The target is an XRE family transcriptional regulator from the Microgenomates group.

Target sequence: MDKKEWEVQAKKFGRKLAMLRTERKVTQEDLSWGMQVDRTYISLLERGLRNPTLKRLWQISKVLKVPLTELVKF

Starting antibody Fv, with heavy (H:) and light (L:) chains each numbered sequentially: VH: QVQLVQSGAEVKKPGASVKVSCKAFGYTDDRYFNHWVRQAPGQGLEWVGWIFVVIDLTNYAQKFQGRVTMTRDTSISTAYMELSRLRSDDTAVYYCARSYLSNRYLEIWGQGTMVTVSS VL: DIQMTQSPSSVSASVGDRVTIACRASESIGNRVNWYQQRPGKAPQLLIYAATSLYSGVPSRFSGSGSGTDFTLTINSLQPEDFATYYCQQESPRGQTFGGGTKLEIK

Co-folded model of the target and the binder:
């Protein structure tokens, strides 16, 4: 996967994450508390500027009460 | 209405461990923090730590790092605090208290558990 | 850890008096301060959250003010049930800290 192709996918995931989070009325700060990361990490992730580990995806899925399979469908 | 009920008073010798339970009754979303706060006789409130129940994530006050372990059993809606290598200055009432993901103030408190450490 | 310095440590007052309790954070914490009341032999109870917001069911004679590092709890027209100990508390992802408490006694 070249750099440009991944940048497109990372932005798609970031928008999906922001949508799922806001639908559940969870702020970026709330999510950062639930994951024990800086709010900046959440902001960058939603902007497609970070690549989350599988463990981070699992944490997100639990905090937002979204199946991991749905979270990664972007 | 959520209600927190704690285990009974404990008397321990120095060097021992104690495990206090906090059982929740009523409807609950598992996206909550179960805090432990202690109060030595005649003294103020001291935060020990919390467990974020949904993902078993813990955060301990630096003073208790290495001596405290917080766990939970979601099947019986119960959180636990275990404090090891007890000293006489660990004598206190230990409260469990609950905060939520979006409302992080300590809204609901248990009745407290007296732990007495004496030789 | 963020330290919370609470003053005074005790105050003597009469029913009907106005009392002000101060709390100072060791660094700026925005509005992340909560206030609790504790009656003898009881668990603490929430009064004020987010520095200024009155918790549901709390009488309007209680109010909170401040932001950044300096915070105040004010009780207007003290009632007999208000004689208790009051604590401020900061909430931070890094950890929680209570002030040392202020014991409010009847004069």
């Amino acid at each position: 996967m070249d750099k440009k192709e991944w940048e497109v996918q990372a932005k798609k995931f970031g928008r999906k994450l922001a949508m799922l989070r806001t639908e559940r009325k969870v702020t970026q700060e709330d999510l950062s508390w639930g994951m024990q990361v800086d709010r900046t990490y959440i902001s960058l992730l939603e902007r497609g500027l970070r690549n989350p580990t599988l463990k981070r995806l699992w944490q997100i899925s639990k905090v937002l009460k979204v199946p991991l399979t749905e979270l990664v469908k972007f | 209405q959520v209600q927190l009920v704690q285990s009974g008073a404990e008397v321990k010798k120095p060097g021992a461990s104690v495990k206090v339970s906090c059982k929740a009754f009523g409807y609950t979303d598992d996206r909550y923090f179960n805090h432990w706060v202690r109060q030595a006789p005649g003294q103020g409130l001291e935060w020990v730590g919390w467990i974020f129940v949904v993902i078993d994530l813990t955060n301990y006050a630096q003073k208790f790092q290495g001596r405290v372990t917080m766990t939970r059993d979601t099947s019986i809606s119960t959180a636990y605090m275990e404090l090891s290598r007890l000293r006489s200055d660990d004598t206190a009432v230990y409260y469990c208290a609950r905060s939520y993901l979006s409302n992080r103030y300590l809204e609901i408190w248990g009745q407290g558990t007296m732990v007495t450490v004496s030789s | 850890d963020i330290q919370m310095t609470q003053s005074p440590s005790s105050v003597s007052a009469s029913v009907g008096d106005r009392v002000t309790i101060a709390c100072r954070a060791s660094e700026s914490i925005g509005n992340r301060v909560n206030w609790y009341q504790q009656r003898p032999g009881k668990a603490p109870q929430l009064l004020i959250y987010a520095a200024t917001s009155l918790y549901s069911g709390v009488p309007s004679r209680f109010s909170g003010s401040g932001s950044g590092t300096d915070f105040t709890l004010t009780i207007n027209s003290l009632q007999p049930e208000d004689f208790a100990t009051y604590y401020c508390q900061q909430e931070s992802p890094r950890g929680q800290t209570f002030g040392g408490g202020t014991k409010l006694e009847i004069k």

All structures and outcomes here come from comparing computed models, and none was measured.

## Round 1: L:Ser92Tyr

Problem: L:Ser92, in CDR-L3, only grazes target Trp33. Is the L:Ser92Tyr variant predicted to be a poorer binder than the starting design, our initial baseline?

Solution: Yes, a far poorer predicted binder, so the baseline stands. The variant cannot be placed reliably on the target. There may be too little room here for an aromatic ring.

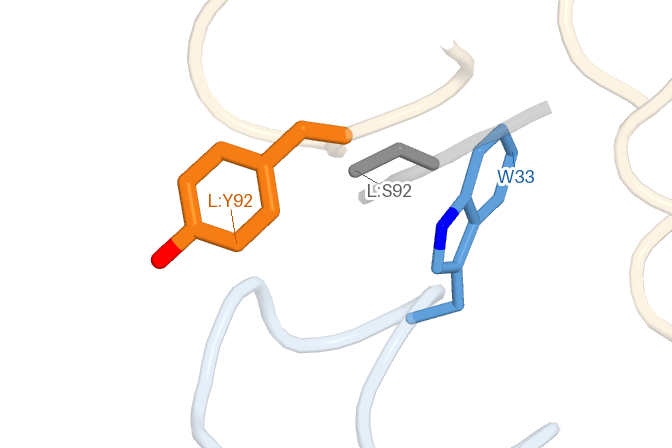
L:Ser92Tyr, with the old side chain in gray, the new one in orange and target Trp33 in blue. Here and below, any dashes link polar atoms that lie close in one sampled model; the description keeps to bonds found in a majority of the models.

## Round 2: H:Asp30Leu and H:Arg104Tyr

Problem: H:Asp30 in CDR-H1 forms a salt bridge with target Lys65. H:Arg104 in CDR-H3 pairs with target Glu29 and Asp30 and rests against Trp33. Is the variant with H:Asp30Leu and H:Arg104Tyr expected to be worse at binding than the baseline?

Solution: Yes, it is predicted to be far worse and is dropped. No dependable binding arrangement emerges. Both mutations remove charges that complement the target, a likely cost that cannot be divided between them.

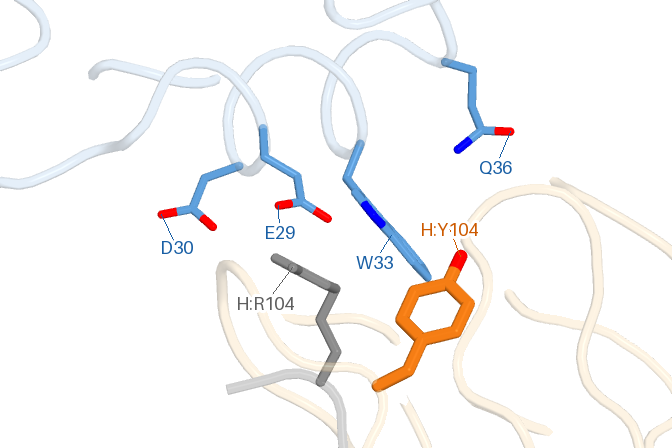
H:Arg104Tyr, overlaid on the baseline pose, with target Glu29, Asp30, Trp33 and Gln36.

## Round 3: H:Leu101Ala and H:Arg104Lys

Problem: In CDR-H3, H:Leu101 lies against target Val26, Asp30 and Val63, while H:Arg104 engages target Glu29, Asp30 and Trp33. Hypothetically, would H:Leu101Ala with H:Arg104Lys make binding worse or better?

Solution: Much worse, by prediction, and neither is kept. The model finds no convincing placement. Lysine preserves the positive charge while alanine gives up most of leucine's hydrophobic surface, so H:Leu101Ala is the likelier cause.

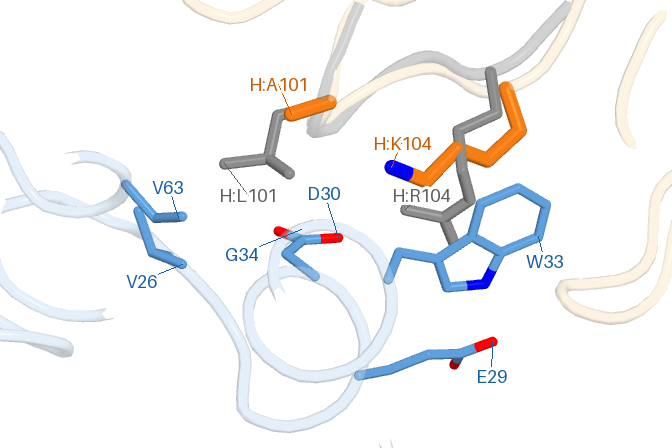
H:Leu101Ala and H:Arg104Lys, overlaid on the baseline pose, with target Val26, Glu29, Asp30, Trp33 and Val63.

## Round 4: H:Ile55Leu and H:Ser102Thr

Problem: H:Ile55 in CDR-H2 touches target Trp58 and Lys62, and H:Ser102 in CDR-H3 hydrogen-bonds to target Asp30. Do H:Ile55Leu and H:Ser102Thr give a poorer predicted binder than the baseline?

Solution: No, a far better predicted binder, which becomes the baseline. H:Leu55 keeps the old contacts and adds target Met35, Gln59 and Val63. H:Thr102 leans on target Asp30 without the hydrogen bond. H:Trp50 switches from target Gln36 to Trp33, which L:Glu91 now also meets. Leucine branches farther from the backbone than isoleucine and may fit better between the target's helices, though neither mutation is tested alone.

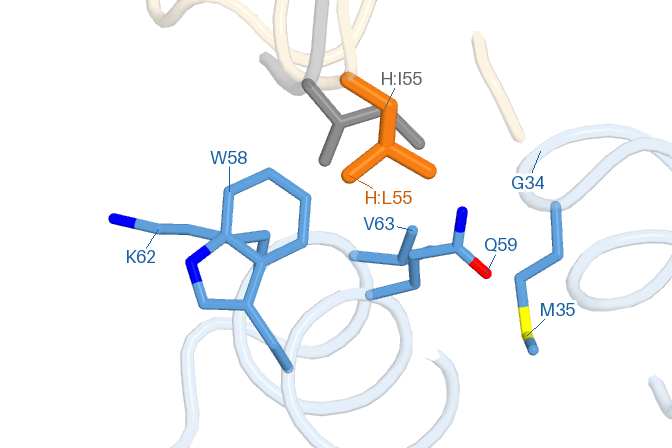
H:Ile55Leu with target Met35, Trp58, Gln59, Lys62 and Val63.

## Round 5: L:Glu91Leu

Problem: L:Glu91 in CDR-L3 now sits against target Trp33. Is the L:Glu91Leu variant modelled as worse at binding than the baseline?

Solution: No, their predicted binding is comparable, and glutamate stays. Leucine hardly reaches target Trp33, suggesting that neither this contact nor the charge contributes much.

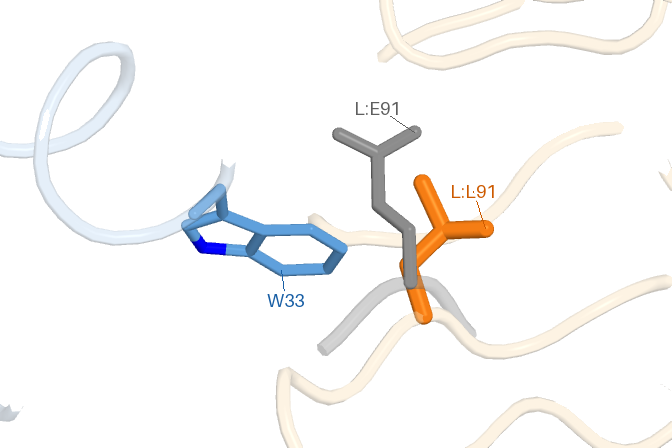
L:Glu91Leu with target Trp33.

## Round 6: H:Arg31Asp and H:Leu101Asn

Problem: H:Arg31 in CDR-H1 hydrogen-bonds to the backbone of target Val63 and touches both that residue and the similarly charged Lys65. H:Leu101 covers target Val26, Asp30 and Val63. Would H:Arg31Asp with H:Leu101Asn be expected to weaken or strengthen binding?

Solution: Predicted binding weakens greatly, so the baseline holds. The complex is too uncertain to read contacts from. Aspartate's side chain cannot donate the hydrogen bond, and polar asparagine is a poor partner for valines, so either could be responsible.

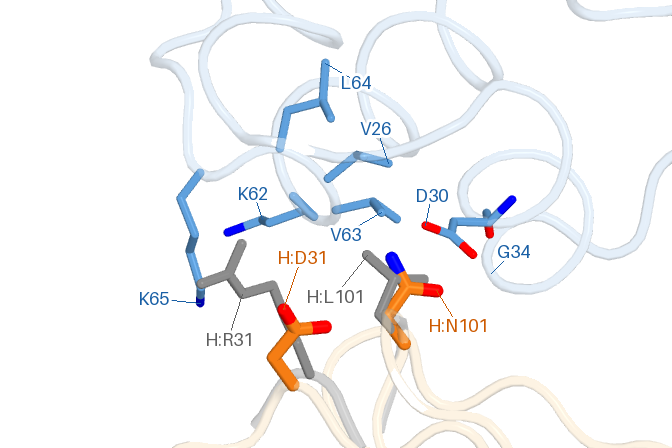
H:Arg31Asp and H:Leu101Asn, overlaid on the baseline pose, with target Val26, Asp30, Val63 and Lys65.

## Round 7: H:Trp50Tyr and H:Leu55Ala

Problem: In CDR-H2, H:Trp50 touches target Trp33, and H:Leu55 nestles among target Met35, Trp58, Gln59, Lys62 and Val63. Is the variant with H:Trp50Tyr and H:Leu55Ala computed to be a poorer binder than the baseline?

Solution: Yes, far poorer in the model, and it is set aside. H:Tyr50 still meets target Trp33, but H:Ala55 loses the leucine's contacts and merely brushes target Gly34. That lost packing is the more plausible explanation.

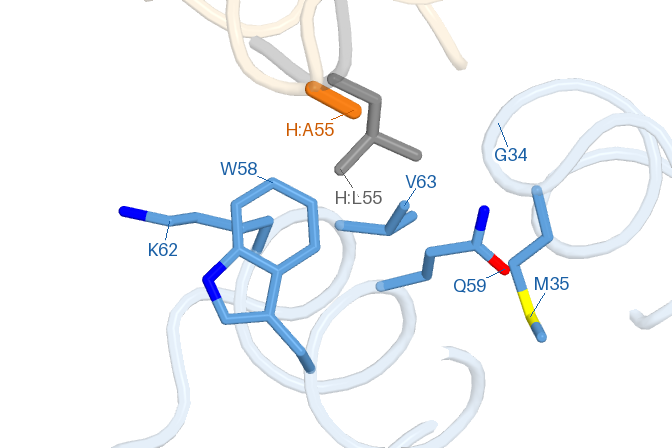
H:Leu55Ala with target Gly34, Met35, Trp58, Gln59, Lys62 and Val63.

## Round 8: L:Gln96Met

Problem: L:Gln96 in CDR-L3 makes only glancing contact with target Trp33. Is the L:Gln96Met variant predicted to bind worse than the baseline?

Solution: No, the predictions are about level, and the baseline is unchanged. Methionine also just skims target Trp33, so its greater hydrophobicity probably finds little use.

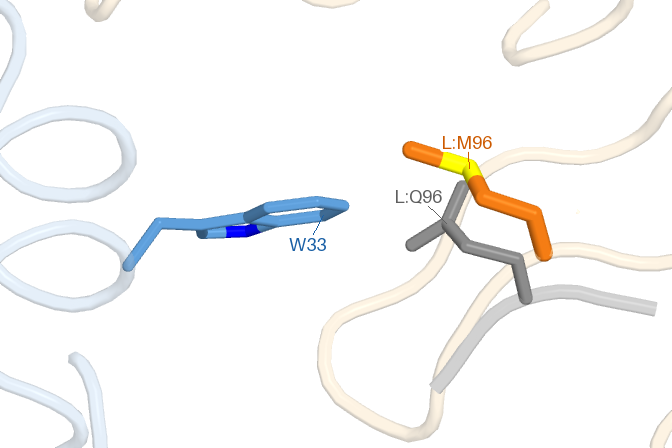
L:Gln96Met with target Trp33.

## Round 9: H:Arg31Glu

Problem: H:Arg31 touches target Val63 and hydrogen-bonds to its backbone, while lying against positively charged target Lys65. Hypothetically, would H:Arg31Glu make binding worse or better?

Solution: Worse, the model predicts, so arginine remains. Glutamate touches target Lys65 without forming a salt bridge, and both the packing and the hydrogen bond at Val63 disappear. Holding Val63 appears to matter more than relieving the repulsion between like charges.

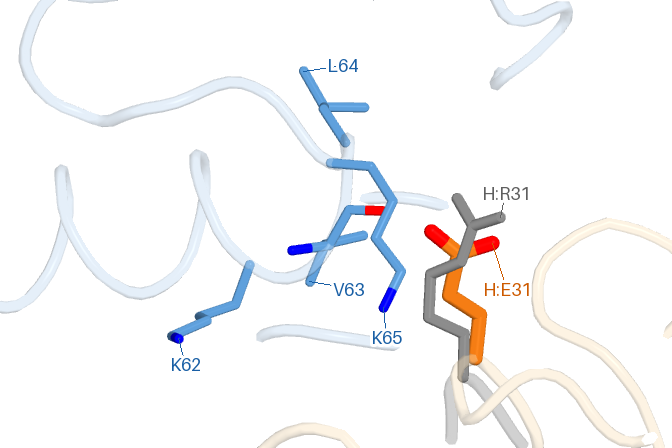
H:Arg31Glu with target Lys62, Val63, Leu64 and Lys65.

## Round 10: H:Asp30Leu and H:Arg104Phe

Problem: H:Asp30 pairs with target Lys65. In this baseline, H:Arg104 forms a salt bridge with target Asp30 and rests on Trp33. Are H:Asp30Leu and H:Arg104Phe expected to yield a poorer binder?

Solution: Yes, a much poorer predicted binder, which is discarded. It has no trustworthy bound structure. As in round 2, uncharged replacements cannot make the salt bridges, and an aromatic ring offered to target Trp33 apparently does not compensate.

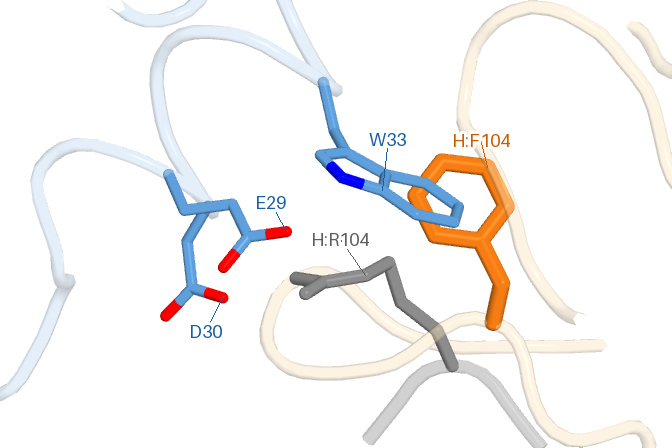
H:Arg104Phe, overlaid on the baseline pose, with target Glu29, Asp30 and Trp33.

## Round 11: H:Thr102His

Problem: H:Thr102 leans against target Asp30. Is the H:Thr102His variant expected to be worse at binding than the baseline?

Solution: No, they are predicted to be comparable, and threonine is retained. Histidine hydrogen-bonds to target Asp30 and the backbone of Lys25, and touches Val26. These added contacts do not explain the level result, although the cost of stripping water from polar groups might offset them.

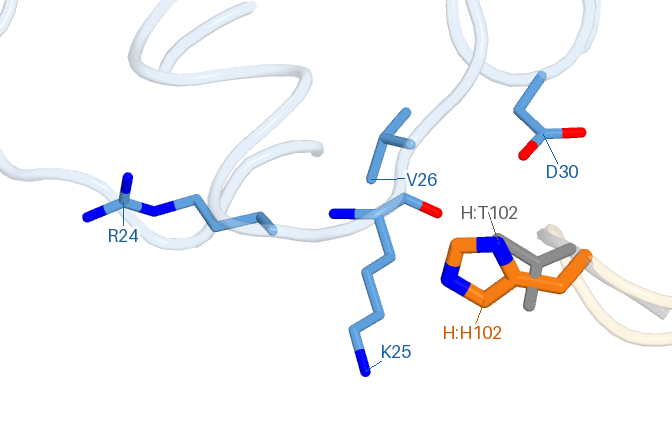
H:Thr102His with target Lys25, Val26 and Asp30.

## Round 12: H:Ser99Met

Problem: H:Ser99 in CDR-H3 has no consistent contact with the target. Would H:Ser99Met make modelled binding worse or better?

Solution: Better, by prediction, and the mutation joins the baseline. Methionine reaches target Trp33, while L:Glu91 loses its contact with that ring. A long, flexible, nonpolar side chain probably covers tryptophan surface that serine is too short to reach.

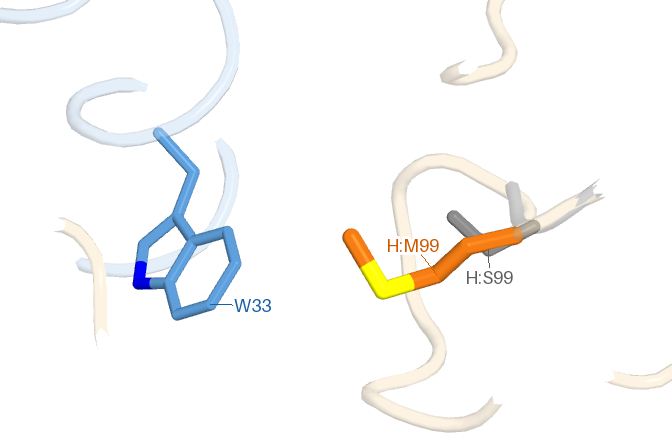
H:Ser99Met with target Trp33.

## Round 13: H:Leu101Gln and H:Thr102Val

Problem: H:Leu101 contacts target Val26, Asp30 and Val63, and H:Thr102 also touches that aspartate. Is the variant with H:Leu101Gln and H:Thr102Val predicted to be a poorer binder than the baseline?

Solution: Yes, the prediction is far poorer, and neither mutation is adopted. The antibody shifts on the target. H:Gln101 hydrogen-bonds to target Asp30 and meets Glu29 and Trp33, while H:Val102 has no lasting contact. H:Arg31 leaves target Val63 for a salt bridge with target Asp30, and H:Asp30 loses target Lys65. Replacing a hydrophobic anchor with a polar group may let the interface slide.

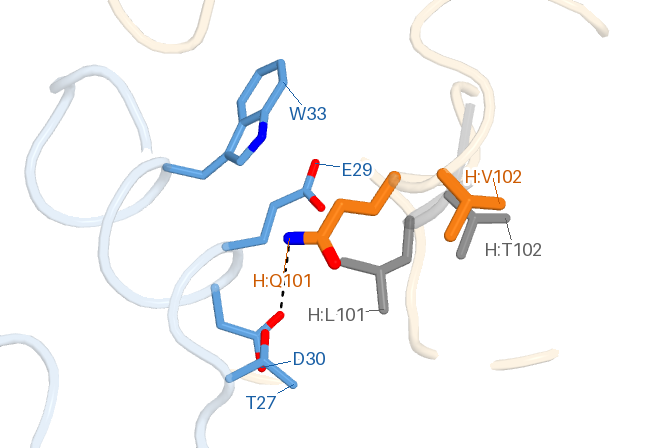
H:Leu101Gln and H:Thr102Val, with the old binder overlaid on the new pose, beside target Glu29, Asp30 and Trp33.

## Round 14: H:Phe33Met and H:Thr58Ser

Problem: H:Phe33 in CDR-H1 lies against target Trp33, and H:Thr58 in CDR-H2 scarcely reaches target Gln36. With H:Phe33Met and H:Thr58Ser, is predicted binding worse than the baseline's?

Solution: Yes, far worse in the model, so the baseline stays. No reliable docking is found. Because the threonine mutation is conservative and its contact faint, the lost aromatic packing on target Trp33 is the stronger suspect.

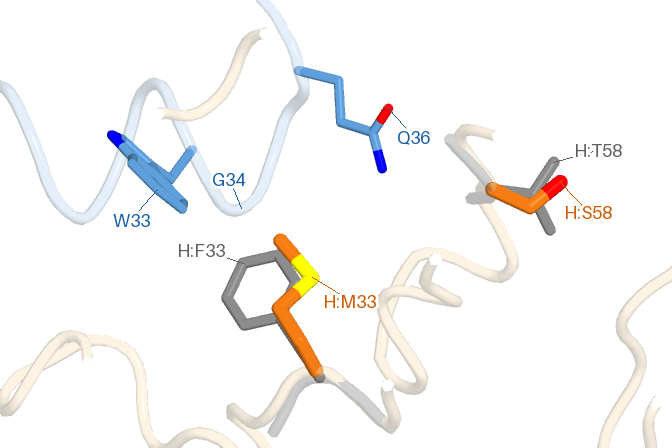
H:Phe33Met and H:Thr58Ser, overlaid on the baseline pose, with target Trp33, Gly34 and Gln36.

## Round 15: H:Thr58His and H:Leu101Arg

Problem: H:Thr58 grazes target Gln36, while H:Leu101 sits on target Val26, Asp30 and Val63. Hypothetically, would H:Thr58His with H:Leu101Arg hurt binding or help it?

Solution: The pair hurts predicted binding badly and is rejected. The model cannot settle on a bound position. Although target Asp30 is nearby, a long, charged arginine probably suits the valines poorly. The histidine may also contribute.

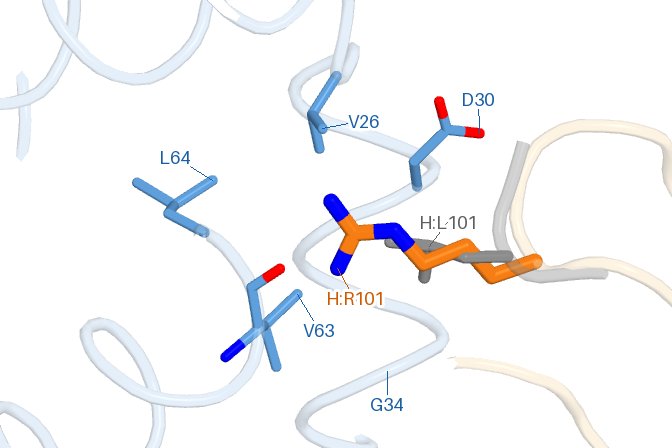
H:Leu101Arg, overlaid on the baseline pose, with target Val26, Asp30 and Val63.

## Round 16: H:Leu57Tyr and H:Arg104His

Problem: H:Leu57 in CDR-H2 touches target Met35 and Gln36, with a backbone hydrogen bond to the latter. H:Arg104 lies against target Asp30 and Trp33, forming a salt bridge with the aspartate. Do H:Leu57Tyr and H:Arg104His give a poorer modelled binder than the baseline?

Solution: Yes, a far poorer predicted binder, which is not kept. H:Tyr57 retains the packing and hydrogen-bonds to target Gln59 instead. H:His104 hydrogen-bonds to target Asp30 and Trp33 and touches Glu29, but forms no salt bridge. H:Leu55 loses target Met35 and Val63, and H:Leu101 loses target Val26. The missing charge pair and loosened leucines likely outweigh the new bonds.

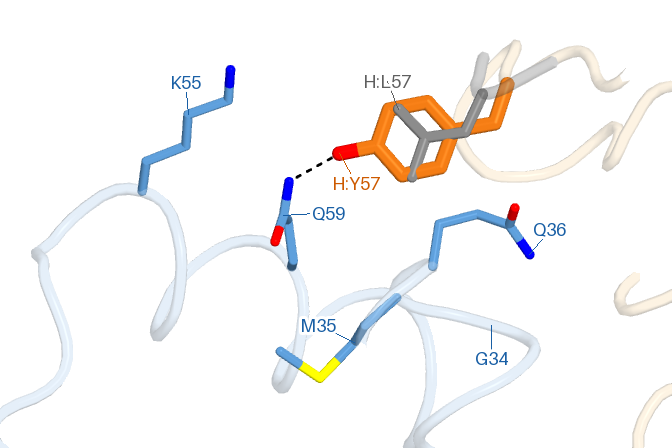
H:Leu57Tyr with target Met35, Gln36 and Gln59.

## Round 17: H:Leu57Asn and H:Arg104Lys

Problem: H:Leu57 still contacts target Met35 and Gln36, and H:Arg104 target Asp30 and Trp33. Is the variant with H:Leu57Asn and H:Arg104Lys expected to bind worse than the baseline?

Solution: No, it is predicted to bind better and becomes the baseline. H:Asn57 hydrogen-bonds to the backbone of target Gly34 and touches Gln36. H:Lys104 keeps the salt bridge and the contact with target Trp33. H:Thr58 gains a backbone hydrogen bond to target Gln36, H:Phe33 reaches target Gly34, and H:Trp50 returns from target Trp33 to Gln36. A small amide may suit this exposed backbone while lysine preserves the charge, but their effects are not separated.

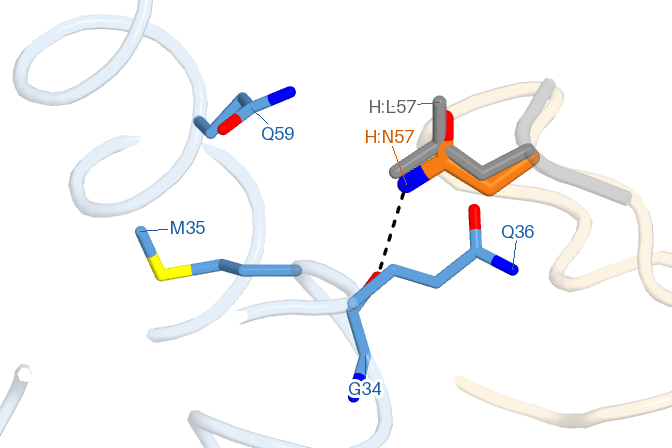
H:Leu57Asn with target Gly34, Met35 and Gln36.

## Round 18: H:Val54Tyr and H:Leu101Tyr

Problem: H:Val54 in CDR-H2 touches target Lys62, and H:Leu101 covers target Val26, Asp30 and Val63. Would H:Val54Tyr with H:Leu101Tyr make computed binding worse or better?

Solution: Far worse, by prediction, leaving the baseline in place. H:Tyr54 adds a hydrogen bond to the backbone of target Lys62 and contact with Lys65. However, H:Tyr101 loses target Val26, H:Arg31 and H:Phe52 stop packing against target Val63, and H:Phe33 leaves target Gly34. One or both bulky rings may wedge their neighbours away.

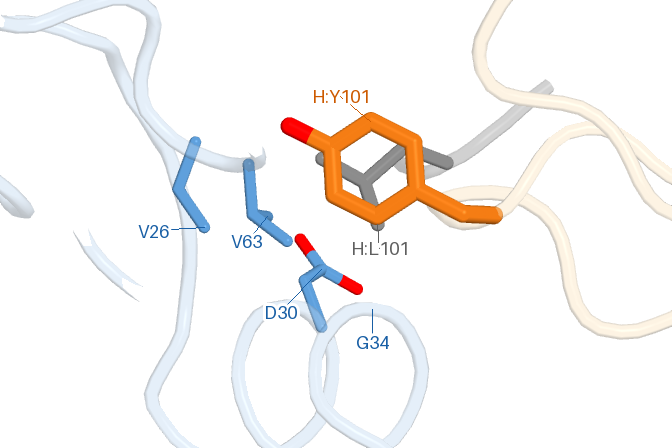
H:Leu101Tyr with target Val26, Asp30, Gly34 and Val63.

## What the target wants

The best design carries H:Ile55Leu, H:Leu57Asn, H:Ser99Met, H:Ser102Thr and H:Arg104Lys. Its interface is confidently modelled, and it is predicted to bind far better than the start.

Final design: VH: QVQLVQSGAEVKKPGASVKVSCKAFGYTDDRYFNHWVRQAPGQGLEWVGWIFVVLDNTNYAQKFQGRVTMTRDTSISTAYMELSRLRSDDTAVYYCARMYLTNKYLEIWGQGTMVTVSS VL: DIQMTQSPSSVSASVGDRVTIACRASESIGNRVNWYQQRPGKAPQLLIYAATSLYSGVPSRFSGSGSGTDFTLTINSLQPEDFATYYCQQESPRGQTFGGGTKLEIK

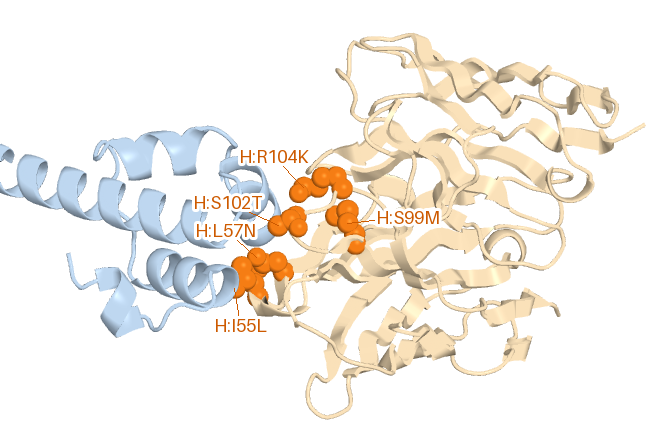
The final complex, with the target in pale blue, the binder in pale orange and side chains that differ from the start as orange spheres.

The predictions favor an interface carried by the heavy chain, with leucines at H:55 and H:101 fitted around target Val63. Against target Trp33 they favor methionine at H:99, the only gain traced to a single mutation, and probably an aromatic ring at H:33. Around this core they favor an acid at H:30 for target Lys65, a positive charge at H:104 for target Asp30, and hydrogen-bond donors for the target's backbone: arginine at H:31 and, tentatively, asparagine at H:57.

They disfavor tyrosine at L:92, an acid at H:31, shrinking H:55, removing the salt bridges, and small, polar, charged or aromatic replacements at H:101, although much of this evidence comes from paired mutations. The single mutations at L:91, L:96 and H:102 change little. Extra hydrogen bonds alone do not ensure better predicted binding, particularly when the hydrophobic packing loosens.